# Minibinder variants against ribosomal protein uL23

The target was the bacterial large ribosomal subunit protein uL23.

Target sequence: MSKHPILIRPLVTEKLSQQMDEGRYAFIVAKDANKIEIRKAVEAMYPGVRVQKVRTMIMPGKRRRQFSRRGVAEGRTGSYKKAIVTLTPDSPRIDFFENV

Starting binder: SRRRRRMAERLEEIYDEFYDSMPVGDPDEIEEALKDTIKELRREFGEEFGDKIDRIREVAERIDWEDDDNAKELKEIFDIMESMIEEFAQ

Backbone model:
Amino acid sequence: MSKHPILIRPLVTEKLSQQMDEGRYAFIVAKDANKIEIRKAVEAMYPGVRVQKVRTMIMPGKRRRQFSRRGVAEGRTGSYKKAIVTLTPDSPRIDFFENV
Amino acid sequence: SRRRRRMAERLEEIYDEFYDSMPVGDPDEIEEALKDTIKELRREFGEEFGDKIDRIREVAERIDWEDDDNAKELKEIFDIMESMIEEFAQ
Repeated sequence: MSKHPILIRPLVTEKLSQQMDEGRYAFIVAKDANKIEIRKAVEAMYPGVRVQKVRTMIMPGKRRRQFSRRGVAEGRTGSYKKAIVTLTPDSPRIDFFENV
Repeated sequence: SRRRRRMAERLEEIYDEFYDSMPVGDPDEIEEALKDTIKELRREFGEEFGDKIDRIREVAERIDWEDDDNAKELKEIFDIMESMIEEFAQ
């Protein structure tokens, strides 16, 4: 059992919103989560949904810089694992805003 | 200078646009986005950074987009782009 939640949060951008119509949904997930754990977590969180495919990718952290006259102060966001889940066509849509 | 600042800002836009497109997840779409990024870098910065852009292409050609284990190659590509940005910051 993972020490952290498997699904950390949905990942929603303008491009990813367009893909929801095709049944693809993105999440930031625990870095130690495998595809089986991710599928089970999605199906548990959204009753009625079945996951057809899970793709994962570990993203490097994005460089953040603060410029000064003496040089560059650097930071880097943490690396993270993203998951793209593809639902079966008969699955209900996931609505990240349904508890309005 | 104004020109160097504009070039650094343009490089940062290209970096951010590619980085933000990576979450899409379809291997063909990610590969196409990287090819478009390389073409744009060549068009705008080919004279200044031709060797670095060639290296980005070489690293990209080693990526198996069906494999989840591509973090090293992606990091190298972003490190090279970051070094290009740093040259204008000096």

All structures and binding effects described here were computed, and none is an experimental finding.

## Helices 1 and 3 and the adjoining loops

The first variant put tryptophan in place of both Tyr15 and Val24 in the binder's helix 1, and valine in place of loop residue Gly25. The starting design, serving as the current lead, could not be reliably placed on the target, so these residues had no known partners. The variant ranked about level, and the added bulk left its placement uncertain.

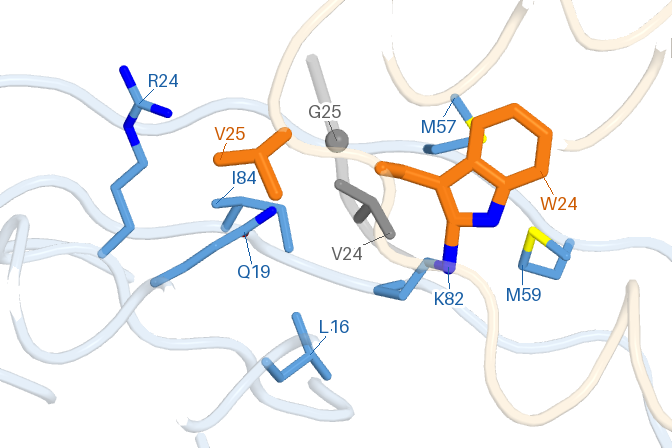
Gly25Val and Val24Trp with target residues including Leu16, Gln19 and Ile84; old side chains are gray, new ones orange and target residues blue. Only one of the repeated predictions is pictured each time, with dashes for its possible hydrogen bonds; some don't hold up in repeat predictions, and the text doesn't count them.

Leucine in place of Val24 was paired with asparagine in place of Glu82 and serine in place of Glu86, both in helix 3. Predicted binding was essentially unchanged, and no dependable binding mode emerged.

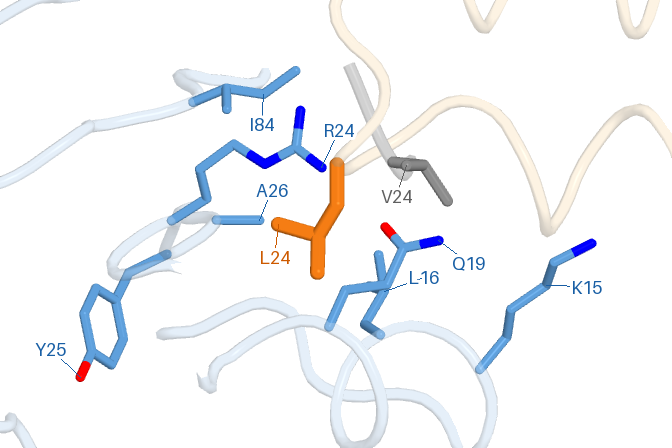
Val24Leu with target Lys15, Leu16 and Gln19.

Arginine in place of Glu82 and alanine in place of Glu86 came next. This variant underperformed in silico. Losing negative charge may be unhelpful against such a basic target, but the preceding variant tolerated losing both acids, and no reliable contacts were available to settle the cause.

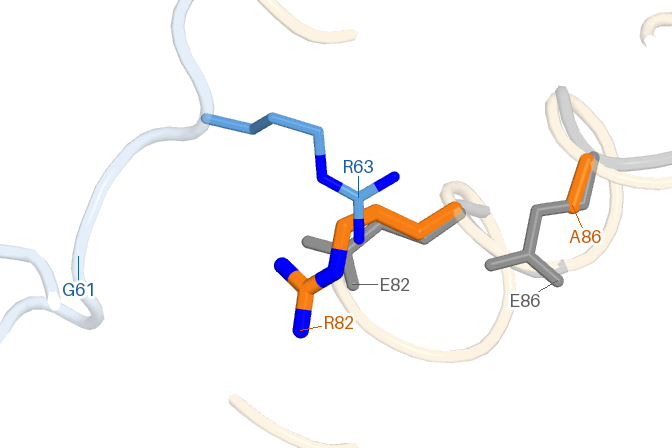
Glu82Arg and Glu86Ala with target Gly61 and Arg63, the old binder overlaid on the new pose.

Another variant carried isoleucine in place of Tyr19 in helix 1 and serine in place of Glu82. It ranked lower, for reasons its uncertain placement could not reveal.

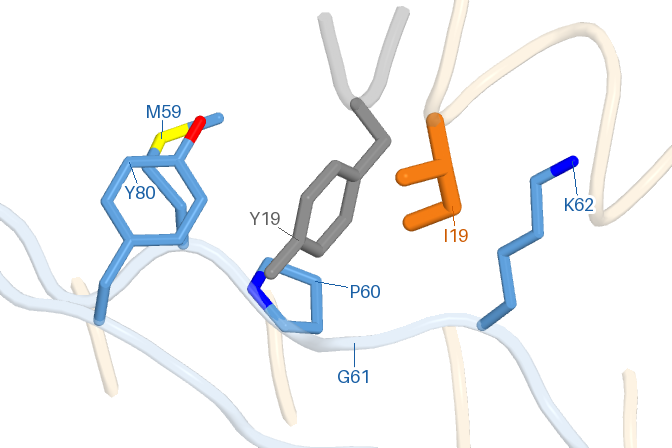
Tyr19Ile with target Met59 to Lys62 and Tyr80.

Tryptophan in place of Gly25 and tyrosine in place of Glu66, both in loops, accompanied aspartate in place of Glu82. The ranking hardly moved, and the binder's position stayed unresolved.

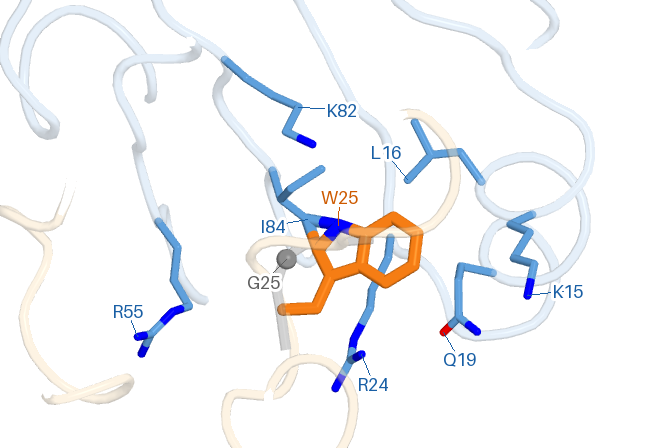
Gly25Trp with target residues including Gln19, Arg24 and Lys82.

The starting design then received tyrosine in place of Glu12 in helix 1 and aspartate in place of Glu86, neither of which had known contacts. The variant was predicted to bind more tightly and became the current lead, now with a credible pose. Tyr12 lay against target Arg64 and Arg65 and hydrogen-bonded to the backbone of Arg63, whose side chain formed a salt bridge with the binder's Asp86. An aromatic ring and an acid plausibly complemented this arginine-rich strand, though their contributions were not separated.

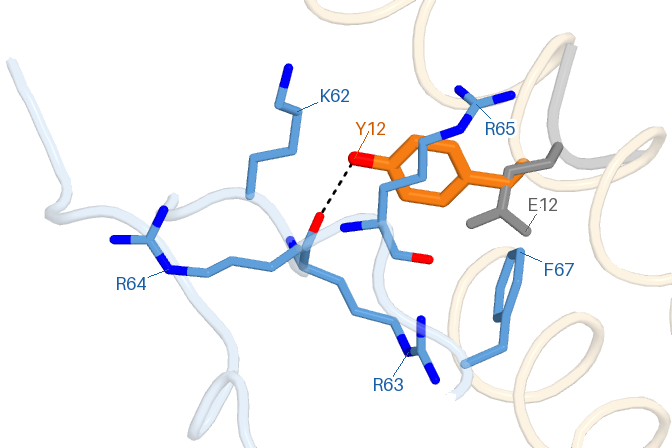
Glu12Tyr with target Lys62 to Arg65 and Phe67.

## Contacts along the target's strands

The next swaps were glutamate in place of Asp16, methionine in place of Pro27 in helix 2, and lysine in place of Leu74 in helix 3. The old residues had, respectively, paired with target Lys62, grazed Arg55 and rested on Met57. The set was expected to reduce affinity. Glu16 reached both Lys62 and Arg65 of the target and Met27 still grazed Arg55, but Lys74 scarcely met Met57, and the binder's Val24 left target Ile84. Lost hydrophobic packing may have outweighed the extra salt bridge.

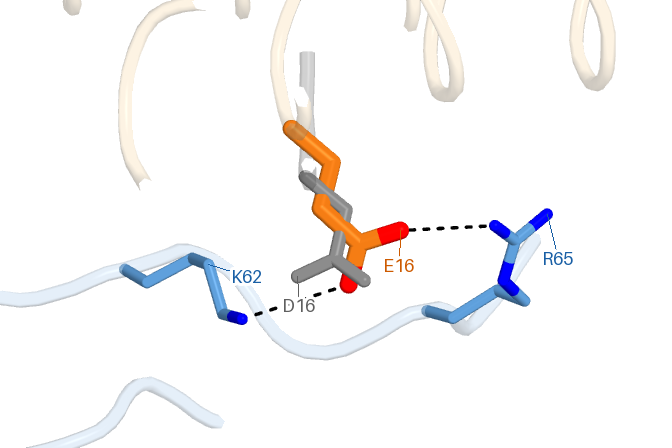
Asp16Glu with target Lys62 and Arg65.

Tyrosine in place of Ala8 was combined with asparagine in place of both Val24 and loop residue Asp68. Ala8 had touched target Phe67, Val24 had touched Ile84, and Asp68 had paired with Lys35. The variant was predicted to bind more weakly. The pose shifted: Tyr8 stayed on Phe67 and Asn24 hydrogen-bonded to target Thr13, but neutral Asn68 lost the salt bridge. The binder's Glu9, Tyr12 and Tyr19 also lost packing, which the new contacts apparently did not offset.

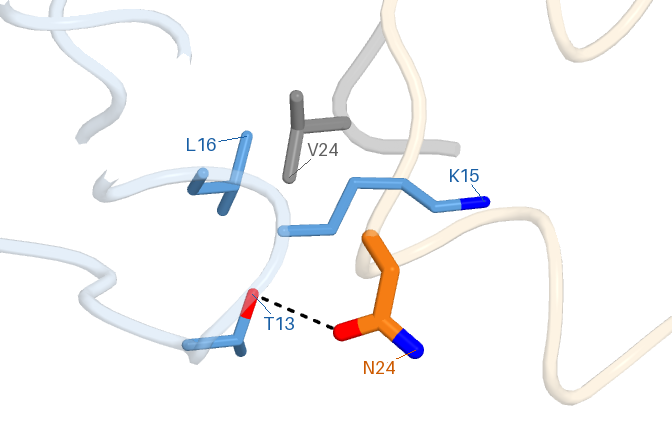
Val24Asn with target Thr13, Lys15 and Leu16, the old binder overlaid on the new pose.

Glutamate in place of Asp20, which had paired with target Lys62, came with asparagine in place of Glu82, which had leaned on target Arg63 and paired with Arg76. This variant outperformed the current lead in silico and replaced it. The longer Glu20 bridged target Lys62 and Arg64, while Asn82 stayed on Arg63 and hydrogen-bonded to Arg65. Asn82 had brought no evident gain in the earlier, unplaced variant, so any benefit probably depended on an established pose.

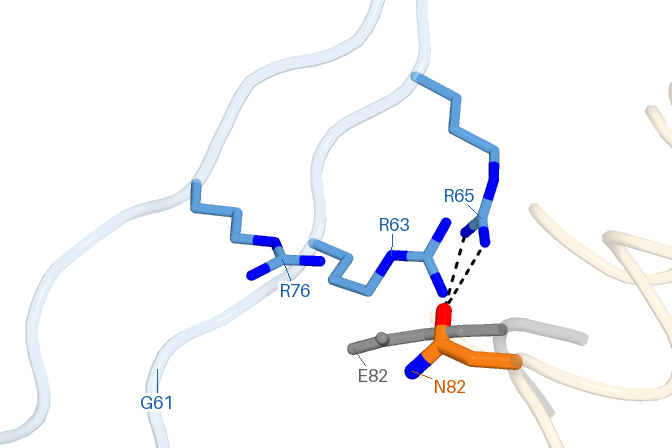
Glu82Asn with target Gly61, Arg63, Arg65 and Arg76.

## The loop before helix 3 and the helix ends

Tyrosine in place of Ser21, which had brushed target Lys15, was tested with glutamate in place of Asp68, which had engaged target Lys35 and Thr56. Little change in affinity was expected. Tyr21 settled against Lys15. Glu68 kept Thr56, exchanged Lys35 for target Lys81 and made a backbone hydrogen bond with Ile58, but these contacts did not displace the current lead.

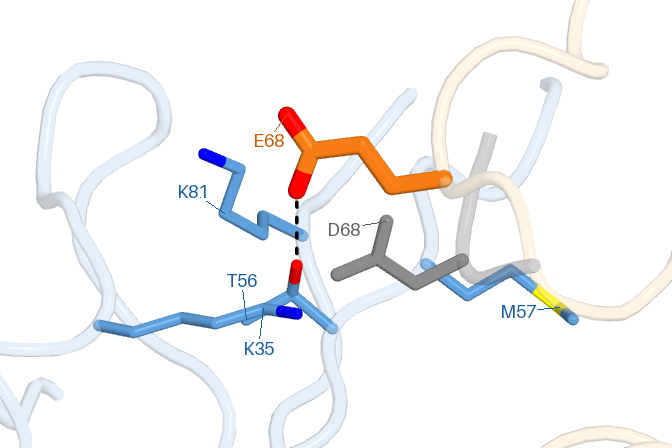
Asp68Glu with target Lys35, Thr56, Met57 and Lys81.

Glutamate in place of Asp68 was tried again, with glutamate in place of Pro23, which had only skimmed target Met59, Tyr80 and Lys82. The variant ranked about the same. Glu23 hydrogen-bonded to Tyr80 and Glu68 held Thr56 without a salt bridge, while the binder's Arg5 left target Phe67 and Ser68. Gains and losses seemed to cancel.

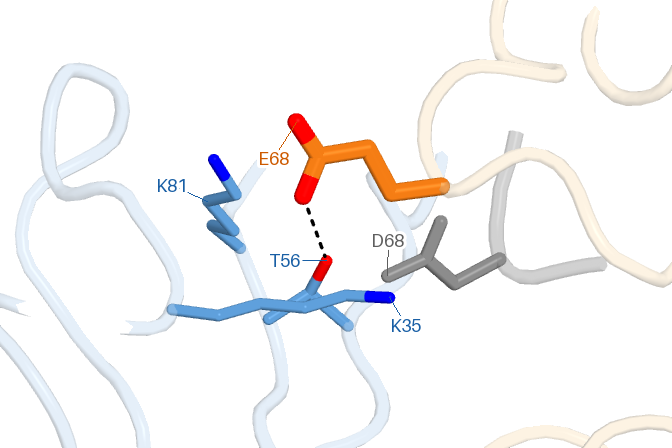
Asp68Glu with target Lys35, Thr56 and Lys81.

Early in helix 1, one variant had asparagine in place of Arg5, glycine in place of Ala8 and arginine in place of Glu9. All three old residues had packed against target Phe67, and Arg5 had also hydrogen-bonded to the Ser68 backbone. The variant was predicted to bind far more weakly. Asn5 made no lasting contact and Gly8 hardly reached Phe67, although Arg9 still lay on it. Uncovering this ring was a likely cost, and glycine may also have destabilized the helix.

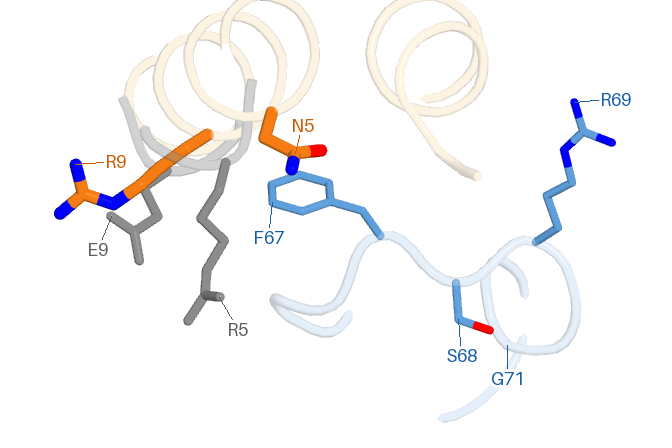
Arg5Asn and Glu9Arg with target Phe67, Ser68, Arg69 and Gly71.

Glutamate in place of both Asp26 and Asp68 was joined by leucine in place of Ala89, at the end of helix 3. Asp26 had paired with target Arg24, Asp68 had engaged Lys35 and Thr56, and Ala89 had just reached Val72. These swaps were expected to enhance affinity and were carried forward. Glu26 lay on target Arg24 and bridged Lys53 and Arg55, Leu89 packed against Val72, and Glu68 again found Ile58 and Lys81. Since Glu68 had featured in two level variants, the longer reach at 26 or the larger hydrophobic group at 89 seemed the likelier cause.

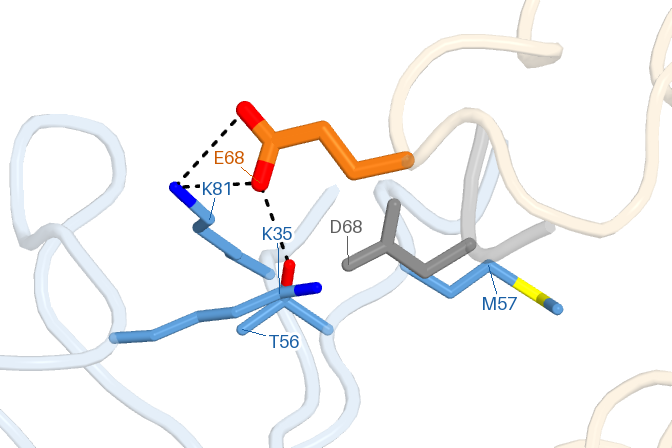
Asp68Glu with target Lys35, Thr56, Met57 and Lys81.

## The helical faces and their flanks

Phenylalanine in place of Tyr12 was paired with alanine in place of Asp86. Tyr12 had contacted target Arg64, Arg65 and Phe67, hydrogen-bonding to the Arg65 backbone. Asp86 had bridged target Arg63 and Arg65, despite the like charge of target Glu74 nearby. The variant ranked far lower. Phe12, lacking the hydroxyl, lost the hydrogen bond and the Arg64 contact, and Ala86 had no steady partner. These polar anchors probably mattered, although either loss could have dominated.

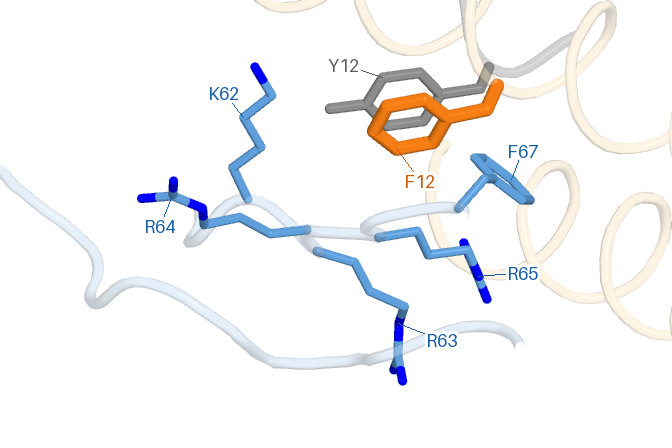
Tyr12Phe with target Lys62 to Arg65 and Phe67.

Phenylalanine in place of Arg5, which had engaged target Phe67 and Ser68, came with leucine in place of Val24, which had rested on target Lys15 and Leu16. Predicted binding stayed about even, and neither swap was kept. Phe5 gave up the hydrogen bond but covered target Phe67, Gly71 and Val72, while Leu24 added Thr13. Position 5 may therefore need packing bulk more than charge.

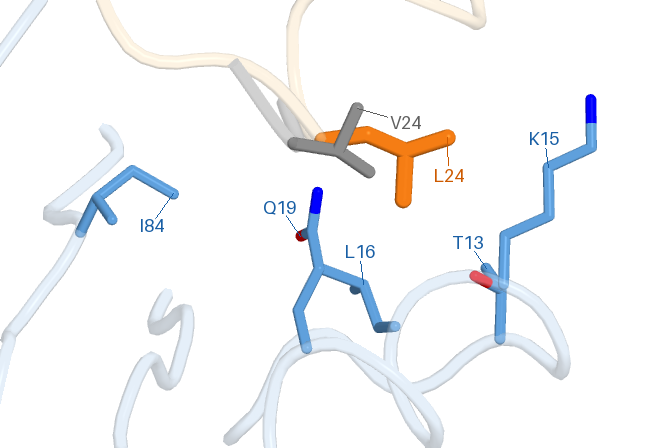
Val24Leu with target Thr13, Lys15, Leu16, Gln19 and Ile84.

Glutamate in place of Pro23, which now touched target Leu11, returned alongside asparagine in place of loop residue Asp69, which lay on target Ile58. The pair was expected to help and was adopted. Glu23 packed against target Met59 and hydrogen-bonded to Tyr80 and, through backbone, to Lys82, while Asn69 stayed on Ile58. Removing proline frees a backbone amide, but Glu23 had earlier appeared in a level variant, so Asn69 or the altered surroundings may have contributed.

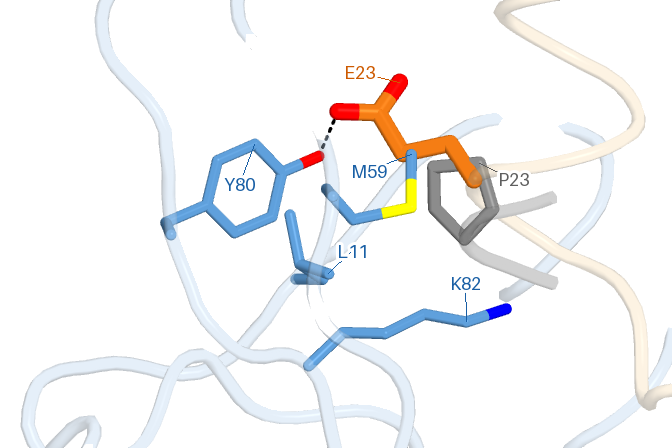
Pro23Glu with target Leu11, Met59, Tyr80 and Lys82.

Valine in place of Leu11, arginine in place of Glu32 and leucine in place of Asn70 altered one residue in each helix, none with a steady target contact. The variant ranked higher and became the current lead. Val11 and Arg32 stayed clear of the target, whereas Leu70 formed a backbone-to-backbone hydrogen bond with target Ile58. The binder's Glu26 regained a salt bridge to target Arg55, and Glu23 lost Met59 and Tyr80. Any role for the new side chains was probably indirect, through the binder's shape.

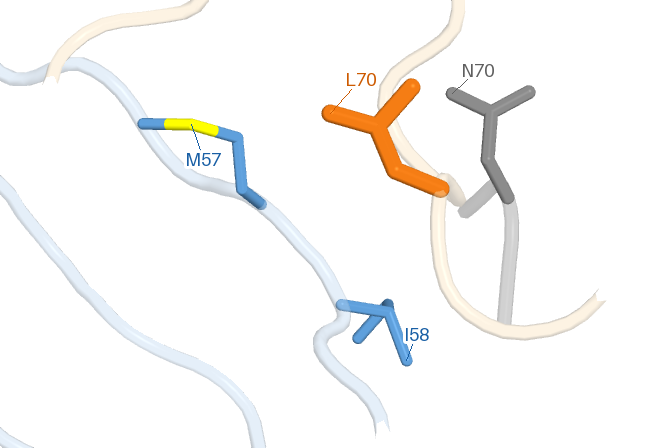
Asn70Leu with target Met57 and Ile58.

## What the predictions favor

That variant was the best overall, ranking far above the starting design and having a confidently modelled interface.

Final binder: SRRRRRMAERVYEIYDEFYESMEVGEPDEIERALKDTIKELRREFGEEFGDKIDRIREVAERIDWEDENLAKELKEIFDIMNSMIDEFLQ

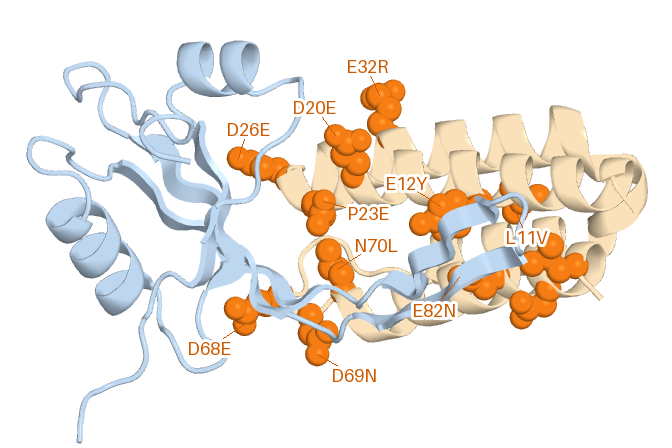
The final complex, with the target pale blue, the binder pale orange and side chains that differ from the start as orange spheres.

The predictions favor a binder that grips the target's Lys62–Arg65 stretch with tyrosines and acids. In the binder, Tyr12, Tyr15 and Tyr19 supplied packing and hydrogen bonds to the target backbone, Asp16 and Asp86 supplied salt bridges, and Asn82 added a neutral polar contact. Beside them, target Phe67 and Val72 call for cover from positions 5, 8 and 9 and a hydrophobic residue such as Leu89.

Elsewhere, the models favor glutamates at binder positions 26 and 68, facing target Arg24 and Arg55 and target Lys81, respectively. They also favor backbone pairing from binder residues 68, 70 and 71 to target Ile58, and nonpolar side chains at 22, 24, 74 and 78 against target Thr13, Met59 and Pro60.

Judging from swaps tested only in combination, the changes to avoid are stripping the hydroxyl at 12 and the acid at 86, shrinking the residues around target Phe67, and making positions 24 or 74 polar. Extra contacts alone did not reliably improve predicted binding.